Student: An exposed cysteine sits at the end of a helix in this 8-oxo-dGTP diphosphatase from Bacillota, beside a patch of hydrophobic strand residues. How does an 82-residue minibinder meet that surface?

The target is MKKIKVVCGVLVQDEKVLIAQRATGDSIGKFEFPGGKVEIGESNEEALIREFKEELDIDLISVIFLEKSVDHQAGKEIELYCFLCFADQKPEKCIVHSQLVWTTPEHIYDYDFFESDRGLVQKLMEVWPCMKKPMKSKF

The starting binder is MSELLKRLDNFVNILENSVKRVKAVKSKRGQAVLEPHFYFAFNLTFYYIEKVEDPKDAEYFKRRALKAQKEFLAVVEEKAKQ

Predicted complex (target, then binder):
């Protein structure tokens, strides 16, 4: 069985997340979290940093693992590793996507977003309250 | 190591590395990004700690997270005086 590793990133800014519309291929018009295949010799983090630089021209400062999704299609096992991503740059240009949209997790499916990612979006919604600033520590 | 414990190990490593990063960062803009990142990672750590069955494991990760928080906040406070 052939295994394919894919990474994607949920870029978080101003209490919203970035989704991006595919401009080419079989799924043209679908919205996704940006990402791509992990190349030989790369860690998941390295692949994600590379993909975000290539696709959005931003330098990620940090990533936090969110969830893994495994799909079995056509004799292949596709492992998708999804990360929360942070950067001090805002992507302004469409390099490989036709549209960039900032939304909240609960409104992601107001767009034509991949149904296979519904489990990842559910996990994102589950942990989304952690995005709020914690109460100040007394010590 | 279980999946939950692997996640917690990754999260506390992020917190500990954030202490190193906030010490090294030279710009106010870079620091401003590191603070909300730290807060989210810290909250997420405790979210998952509540799911840990073995109290020894929960205490281990809690201790590391709280140490990192103390160190991170101390650096932020010191830089605010400059």
């Amino acid at each position: 069985m052939k295994k394919i590793k894919v990474v994607c990133g949920v870029l978080v800014q101003d209490e919203k997340v970035l989704i991006a519309q595919r401009a080419t291929g079989d799924s043209i018009g679908k919205f996704e979290f940006p990402g791509g295949k992990v190349e030989i010799g790369e860690s998941n983090e390295e692949a994600l940093i590379r993909e975000f630089k290539e696709e959005l021209d931003i330098d990620l400062i940090s990533v936090i693992f969110l969830e893994k999704s495994v799909d079995h299609q056509a004799g292949k096992e596709i492992e998708l590793y999804c990360f929360l991503c942070f950067a001090d740059q805002k992507p302004e240009k469409c390099i490989v996507h036709s549209q960039l949209v900032w939304t909240t997790p609960e409104h992601i499916y107001d767009y034509d977003f991949f149904e296979s990612d519904r489990g990842l979006v559910q996990k994102l919604m589950e942990v989304w309250p952690c995005m709020k600033k914690p109460m100040k520590s007394k010590f | 190591m279980s999946e939950l414990l692997k996640r917690l190990d990754n999260f506390v490593n992020i917190l500990e590395n954030s202490v190193k990063r906030v010490k090294a960062v030279k710009s106010k803009r870079g620091q401003a990004v590191l603070e909300p990142h730290f807060y989210f990672a810290f909250n997420l750590t405790f979210y998952y700690i509540e799911k840990v069955e073995d109290p020894k494991d929960a205490e281990y990760f809690k201790r590391r997270a709280l140490k990192a928080q103390k160190e991170f906040l101390a650096v932020v406070e010191e830089k605010a005086k400059q």

Tutor: All structures and binding outcomes here are computed predictions, not measurements. The binder's second helix lays F40, N43, L44 and Y47 around that cysteine, target C130, and extends across target I61, I64 and F86. Its first helix runs beside the target's strand from I61 to E67. This design is our reference until a candidate outranks it.

Student: What does F11→A do in the binder's first helix?

Tutor: It is predicted to be harmless. The phenylalanine rests on target I64, while alanine makes no lasting contact. Binder H37 also loses its packing against target S62 and I64, and binder R7 picks up target F65. The ring seems dispensable, but without a gain the reference stays.

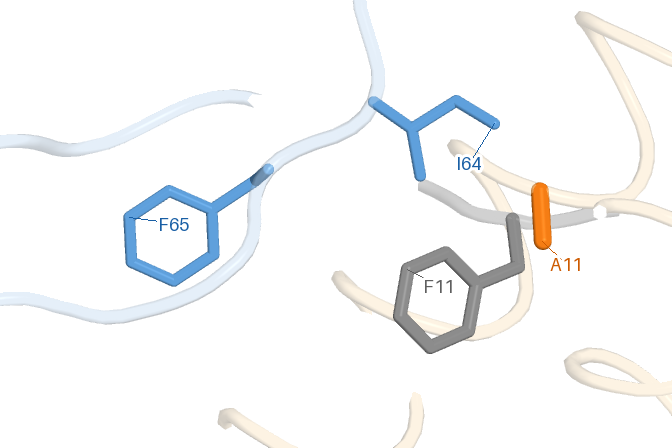
F11→A near target I64 and F65, with the old side chain gray, the new one orange and target residues blue. In every panel, a dashed line is a polar contact in that particular model; the discussion ignores those that don't recur across predictions.

Student: And L44→W, in the second helix?

Tutor: Predicted binding is weaker. Leucine fits against target V127 and C130, and the tryptophan candidate cannot be placed reliably. The indole may be too bulky, though there are no dependable contacts to confirm that.

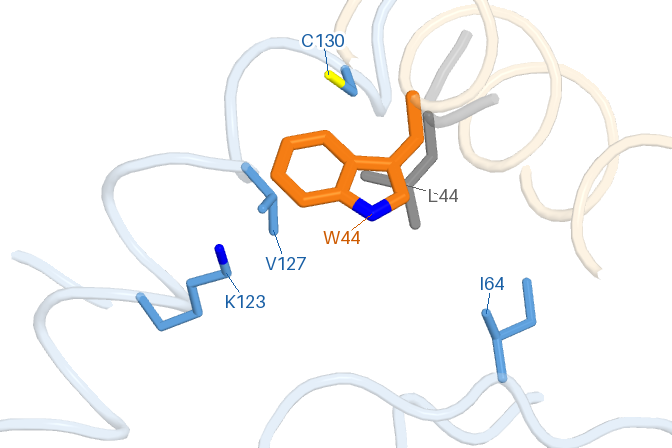
L44→W beside target I64, K123, V127 and C130.

Student: How does R7→K fare in the first helix?

Tutor: Predicted binding is about the same. Arginine forms a salt bridge with target E67 and a hydrogen bond to the backbone of target L66, while lying near the like charge of target K123. Lysine only grazes L66 and E67, so a flexible positive side chain may suffice without those exact bonds. The reference keeps arginine.

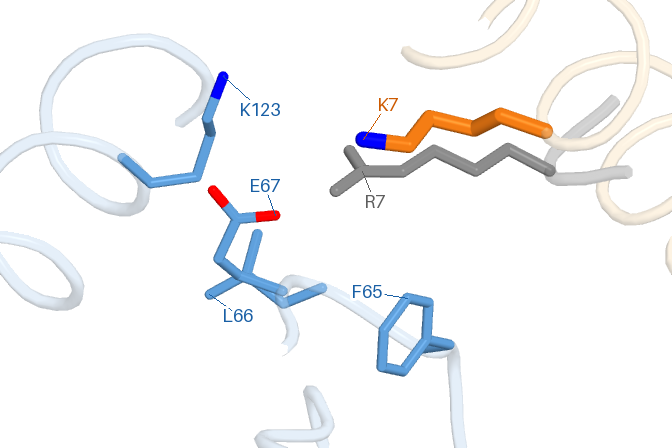
R7→K with target F65, L66, E67 and K123.

Student: What about R29→A, early in the second helix?

Tutor: This edit is predicted to be harmless, and it is not carried forward. The salt bridge to target D88 disappears, and alanine hardly reaches that residue. Surface ion pairs often contribute little because water solvates both partners well, which may apply here.

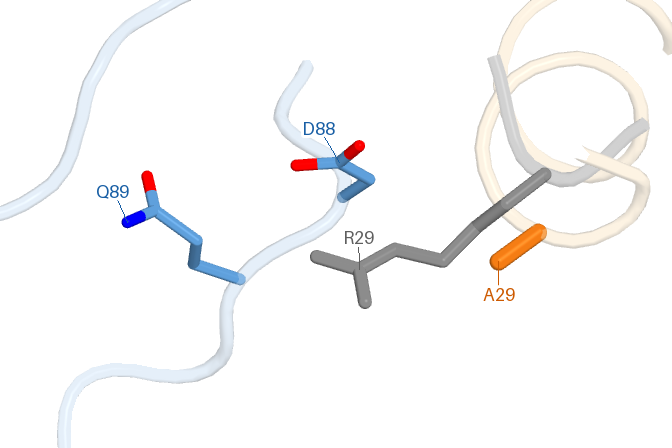
R29→A near target D88 and Q89.

Student: Further along that helix, what comes of F40→N?

Tutor: It is predicted to diminish binding. Phenylalanine sits among target I64, L84, F86, C130 and M131, a hydrophobic pocket between strands and helix. The asparagine candidate has no trustworthy bound arrangement, but a polar amide is plausibly a poor match for that lining.

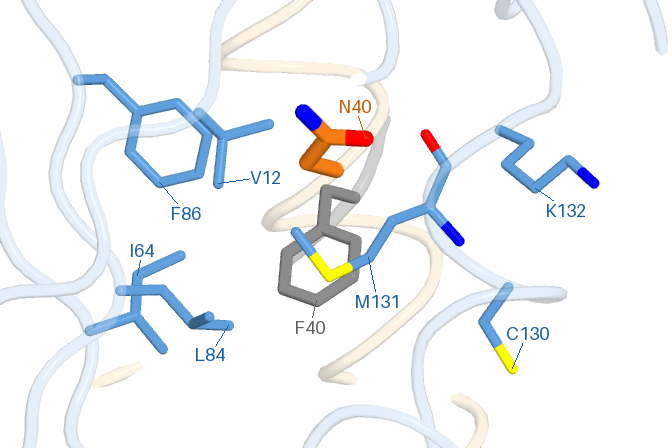
F40→N among target I64, L84, F86, C130 and M131.

Student: How does L44→F compare with the reference?

Tutor: It is predicted to be harmful. Leucine touches both target V127 and C130, whereas the ring keeps only V127. Binder R29 gains packing against target D88, evidently without compensating. A flat ring probably fits the target's helix less well than leucine's branched tip.

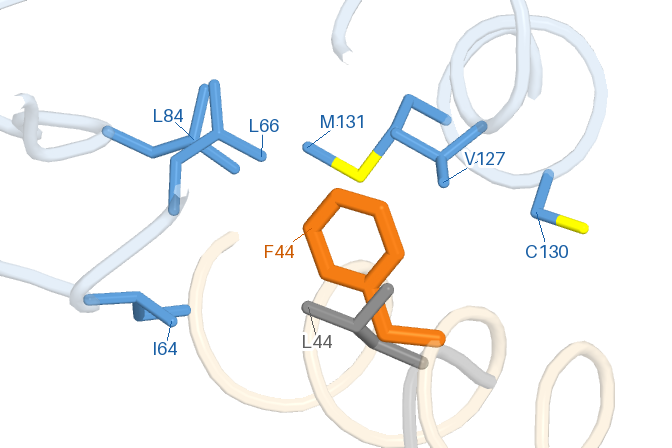
L44→F beside target L84, V127, C130 and M131.

Student: What happens with F40→S?

Tutor: Predicted binding is weaker. Serine only brushes target I64, F86 and M131, giving up the ring's packing, although binder R29 again settles against target D88. A small hydroxyl side chain likely leaves the pocket underfilled and its nonpolar walls poorly matched.

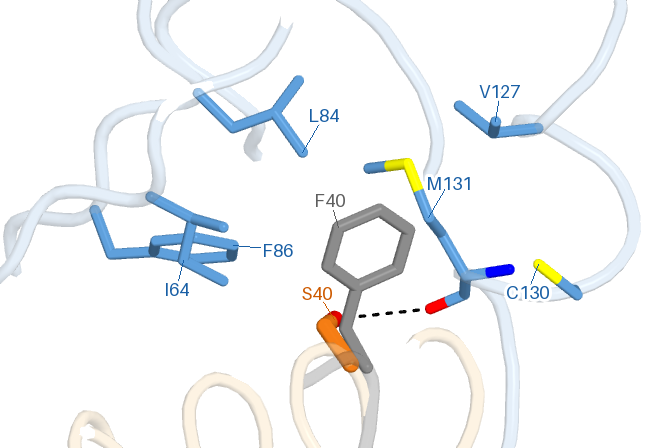
F40→S with target I64, L84, F86 and M131.

Student: And G30→I, near the start of the second helix?

Tutor: That is predicted to boost binding greatly. Glycine has no stable contact with the target, while isoleucine reaches target I61 and extends the hydrophobic interface. Replacing a flexible glycine may also steady the helix. This candidate becomes the reference, so I30 carries forward.

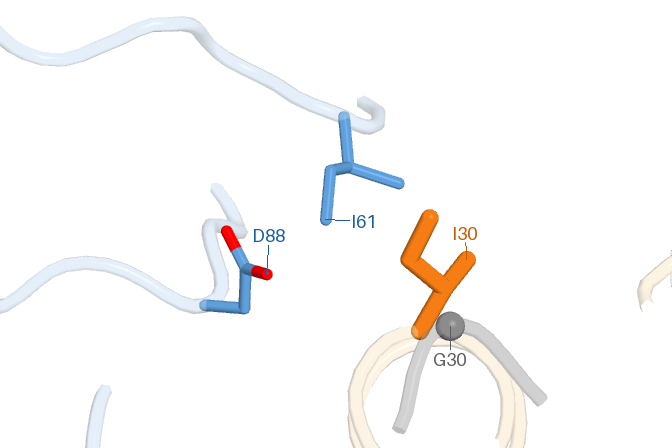
G30→I near target I61 and D88.

Student: On that background, what does R7→F do?

Tutor: Predicted binding is far weaker. Phenylalanine can supply neither arginine's hydrogen bond to the target L66 backbone nor its salt bridge with target E67, and the candidate's placement is uncertain. Since lysine is tolerated on the earlier background, I infer that this spot prefers a flexible, positive side chain.

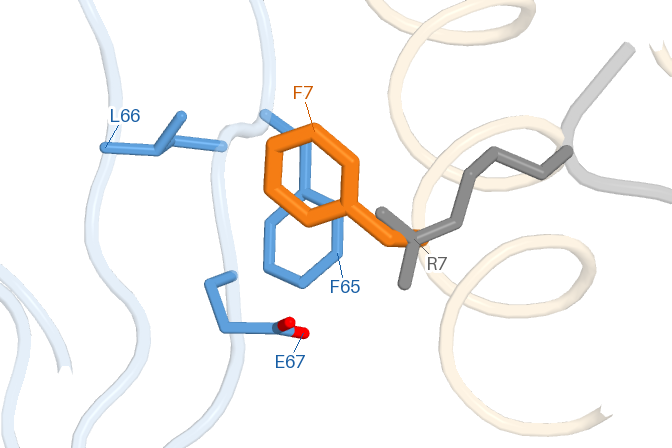
R7→F, overlaid on the earlier design's pose, with target F65, L66 and E67.

Student: What is the outcome for F40→V?

Tutor: Predicted binding is much stronger. In the current reference, phenylalanine contacts target L84, F86, V127, C130 and M131. Valine nestles against target I64, F86 and M131. Elsewhere, binder Y48 gains a hydrogen bond to target K123, binder L73 in the third helix meets target F139, and binder R29 leans on target D88.

Unlike serine or asparagine, valine is compact while remaining nonpolar, which may let the surrounding interface seat better. The reference now carries G30→I/F40→V.

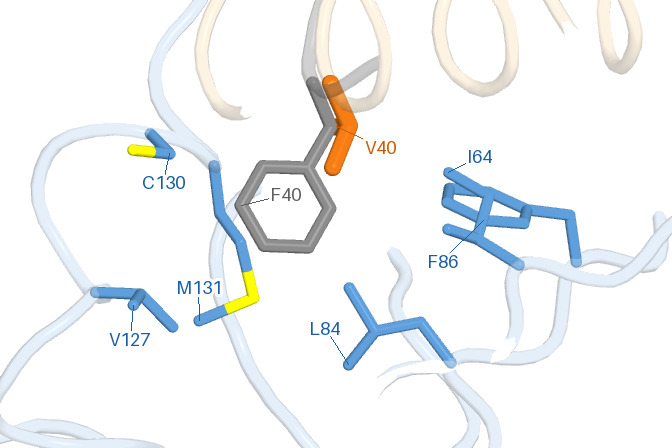
F40→V among target I64, L84, F86, V127, C130 and M131.

Student: Next door, how does Y39→K do?

Tutor: It is predicted to be harmless. Tyrosine lies along target loop residues K132, K133 and P134, whereas lysine meets target M135. Binder F38 and F42 also reach M135, and binder N43 gains a hydrogen bond to the target K133 backbone.

In exchange, binder L44, Y48 and L73 lose their respective contacts with target C130, K123 and F139. The gains and losses appear to cancel, and the reference keeps tyrosine.

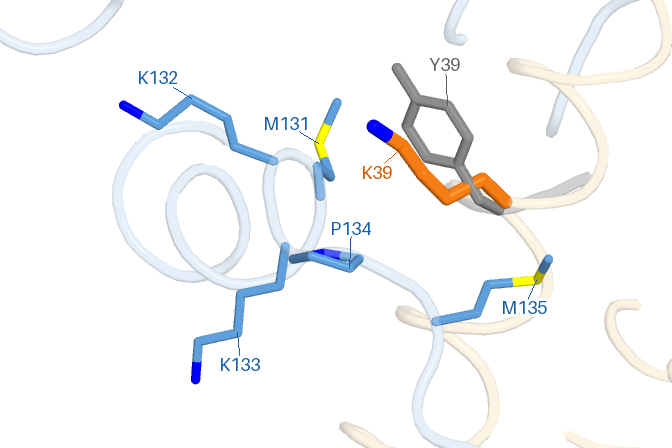
Y39→K alongside target K132, K133, P134 and M135.

Student: What about Y48→V, late in the second helix?

Tutor: The edit is predicted to be harmful. Tyrosine hydrogen-bonds to target K123, and valine has no persistent partner on the target. The position seems to benefit from tyrosine's reach and polar tip, both of which valine lacks.

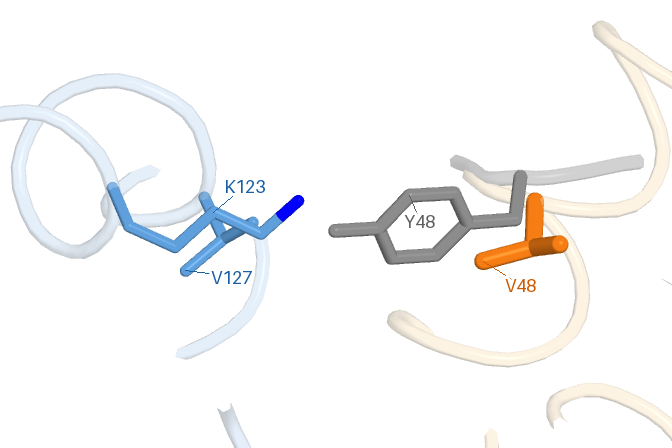
Y48→V near target K123 and V127.

Student: How does N43→L turn out, in the middle of that helix?

Tutor: It is predicted to diminish binding sharply. Asparagine touches target C130 and hydrogen-bonds to the backbone of target C130 and K132. Leucine is similar in size and still touches C130, but its side chain cannot make those bonds.

Binder L44 and Y47 also lose hold of C130. New contacts from binder Y39 to the target P134 backbone and from binder Q69 to target F139 do not make up the difference. The amide probably anchors the binder where the target's helix turns into a loop.

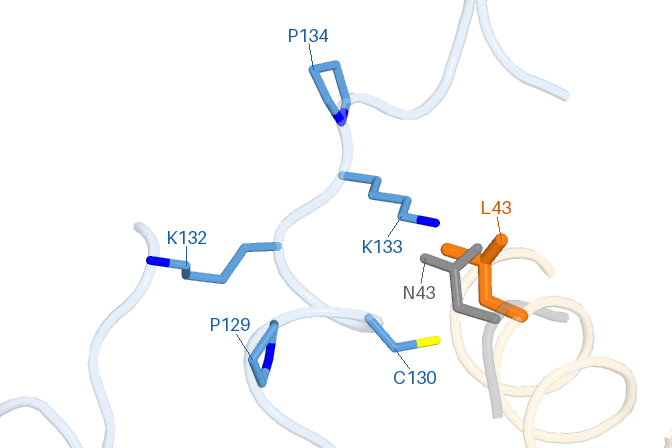
N43→L with target C130, K132, K133 and P134.

Student: What does L44→F do now that the binder has I30 and V40?

Tutor: Predicted binding is far weaker than for the reference. The ring retains leucine's contacts with target V127 and C130 and adds target L84 and M131, so the contacts alone do not explain the drop. Accommodating the ring may strain the fit; touching more of the target need not mean matching it better.

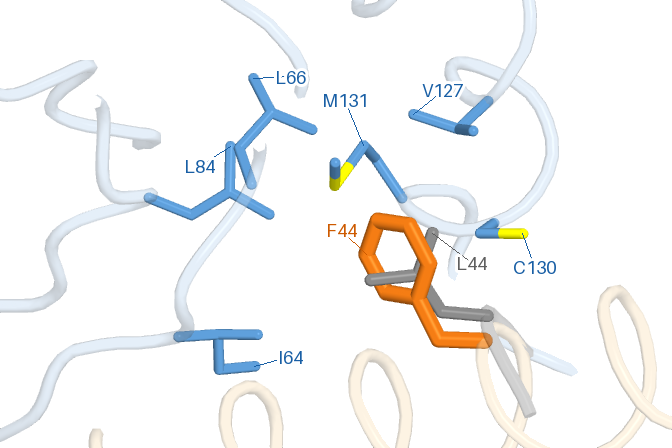
L44→F among target L84, V127, C130 and M131.

Student: And N43→I?

Tutor: It is predicted to be very harmful. Isoleucine stays against target C130 but forfeits the hydrogen bonds to the target backbone. Binder L44 and Y47 come off C130, and binder Y48 loses its bond to target K123. As with leucine, nonpolar contact appears to be no substitute for the amide.

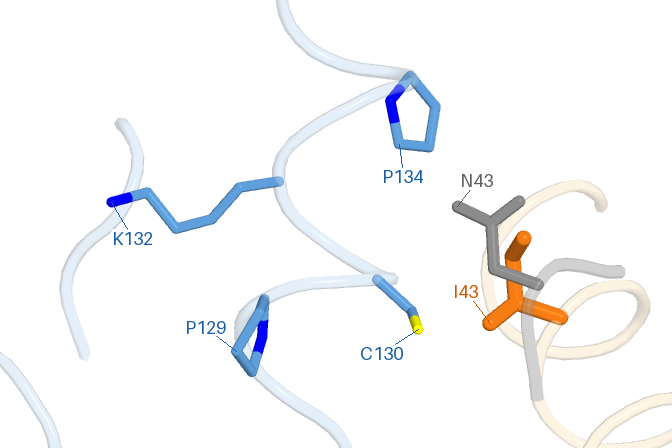
N43→I beside target P129, C130, K132 and P134.

Student: Where does V40→M land?

Tutor: Its predicted binding is weaker. Methionine keeps target F86 and M131 but trades target I64 for V12. Binder F38 and F42 gain target M135, and binder N43 bonds to the target M131 backbone, while binder L44, Y48 and L73 lose target C130, K123 and F139, respectively. The longer chain may disturb the seating that valine allows, suggesting that shape matters here along with hydrophobicity.

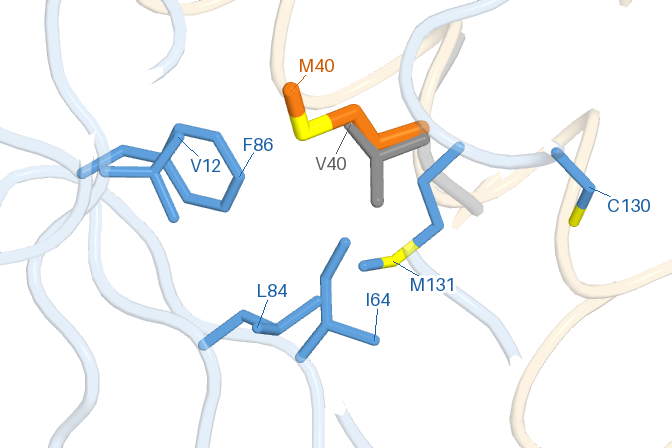
V40→M with target V12, I64, F86 and M131.

Student: What is the effect of L44→K?

Tutor: It is predicted to diminish binding severely. Leucine covers target V127 and C130, and no dependable complex emerges with lysine. Burying a charge against that nonpolar surface would be costly, which is a likely explanation.

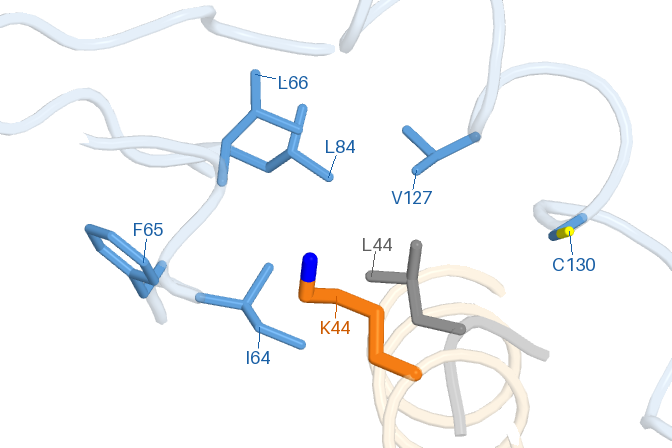
L44→K near target I64, L66, L84, V127 and C130.

Student: How about N43→H?

Tutor: Predicted binding is weaker. Histidine lies against target C130 and K133, and its hydrogen bonds go to the backbone of target K133 and P134 instead of C130 and K132. Binder L44 loses target C130, and binder Y48 loses target K123. Retaining some backbone bonding may be why the penalty is smaller than with leucine or isoleucine.

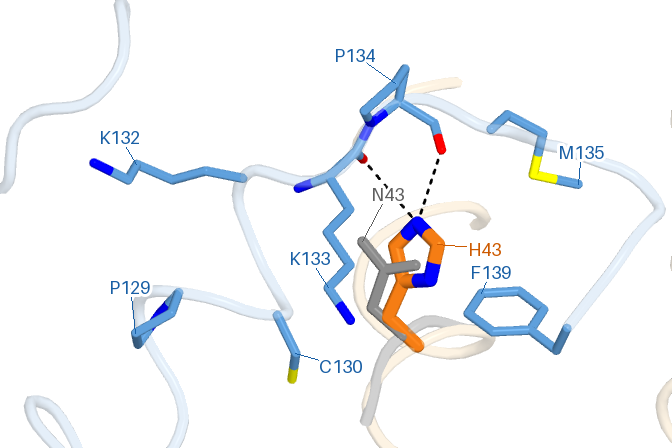
N43→H alongside target C130, K132, K133 and P134.

Student: What does H37→Y do, also in the second helix?

Tutor: Predicted binding is essentially unchanged. Histidine rests on target S62, V63, I64 and F86 and hydrogen-bonds to the V63 backbone. Tyrosine keeps all but the V63 contacts. Binder R21 gains a hydrogen bond to target S62, while binder R29 loses its packing on target D88 and binder Y48 its bond to target K123. Either ring seems able to cover these strands, and the reference keeps histidine.

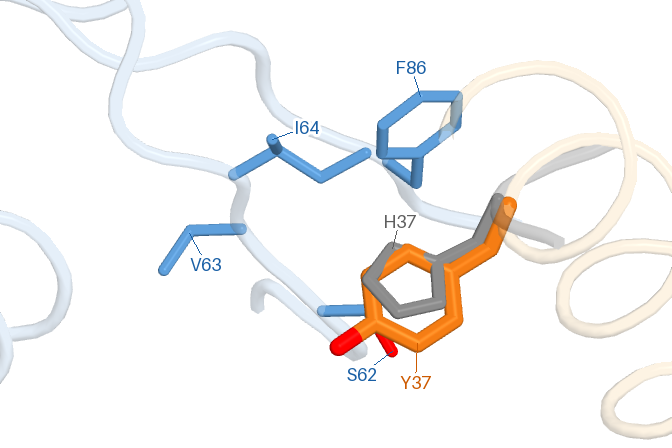
H37→Y over target S62, V63, I64 and F86.

Student: Which design ranks best overall?

Tutor: The one carrying G30→I/F40→V. Its predicted binding is far stronger than that of the start, and its interface is modelled with confidence.

Its sequence is MSELLKRLDNFVNILENSVKRVKAVKSKRIQAVLEPHFYVAFNLTFYYIEKVEDPKDAEYFKRRALKAQKEFLAVVEEKAKQ

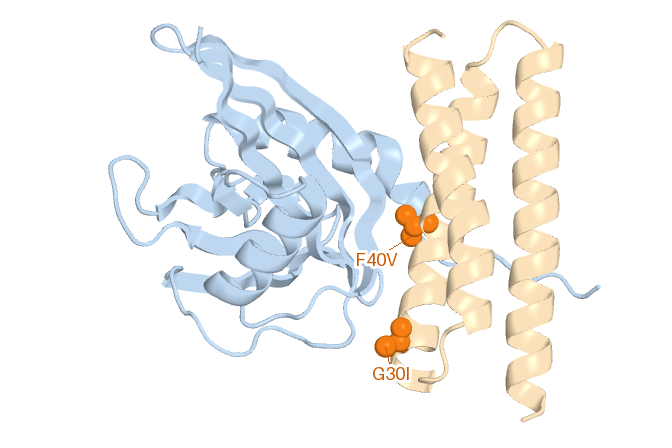
The whole final complex, with the target pale blue, the binder pale orange and the side chains from G30→I/F40→V as orange spheres.

Student: So what does this target want from a binder?

Tutor: The predictions favor a helix with closely fitted aliphatic side chains: isoleucine at binder position 30 against target I61, valine at 40 among target I64, F86 and M131, and leucine at 44 against target V127 and C130.

Around those, they favor well-placed polar groups. Binder position 43 does best with asparagine, bonding to the target backbone at C130 and K132. Position 48 prefers tyrosine to valine near target K123, and position 7 suits a positive side chain near target E67. Binder positions 11, 29, 37 and 39 tolerate the single replacement tried at each.

The choices to avoid, according to these predictions, are small polar residues or long and bulky ones at 40, aromatic rings or lysine at 44, phenylalanine at 7, and replacements for the amide at 43, especially purely hydrophobic ones.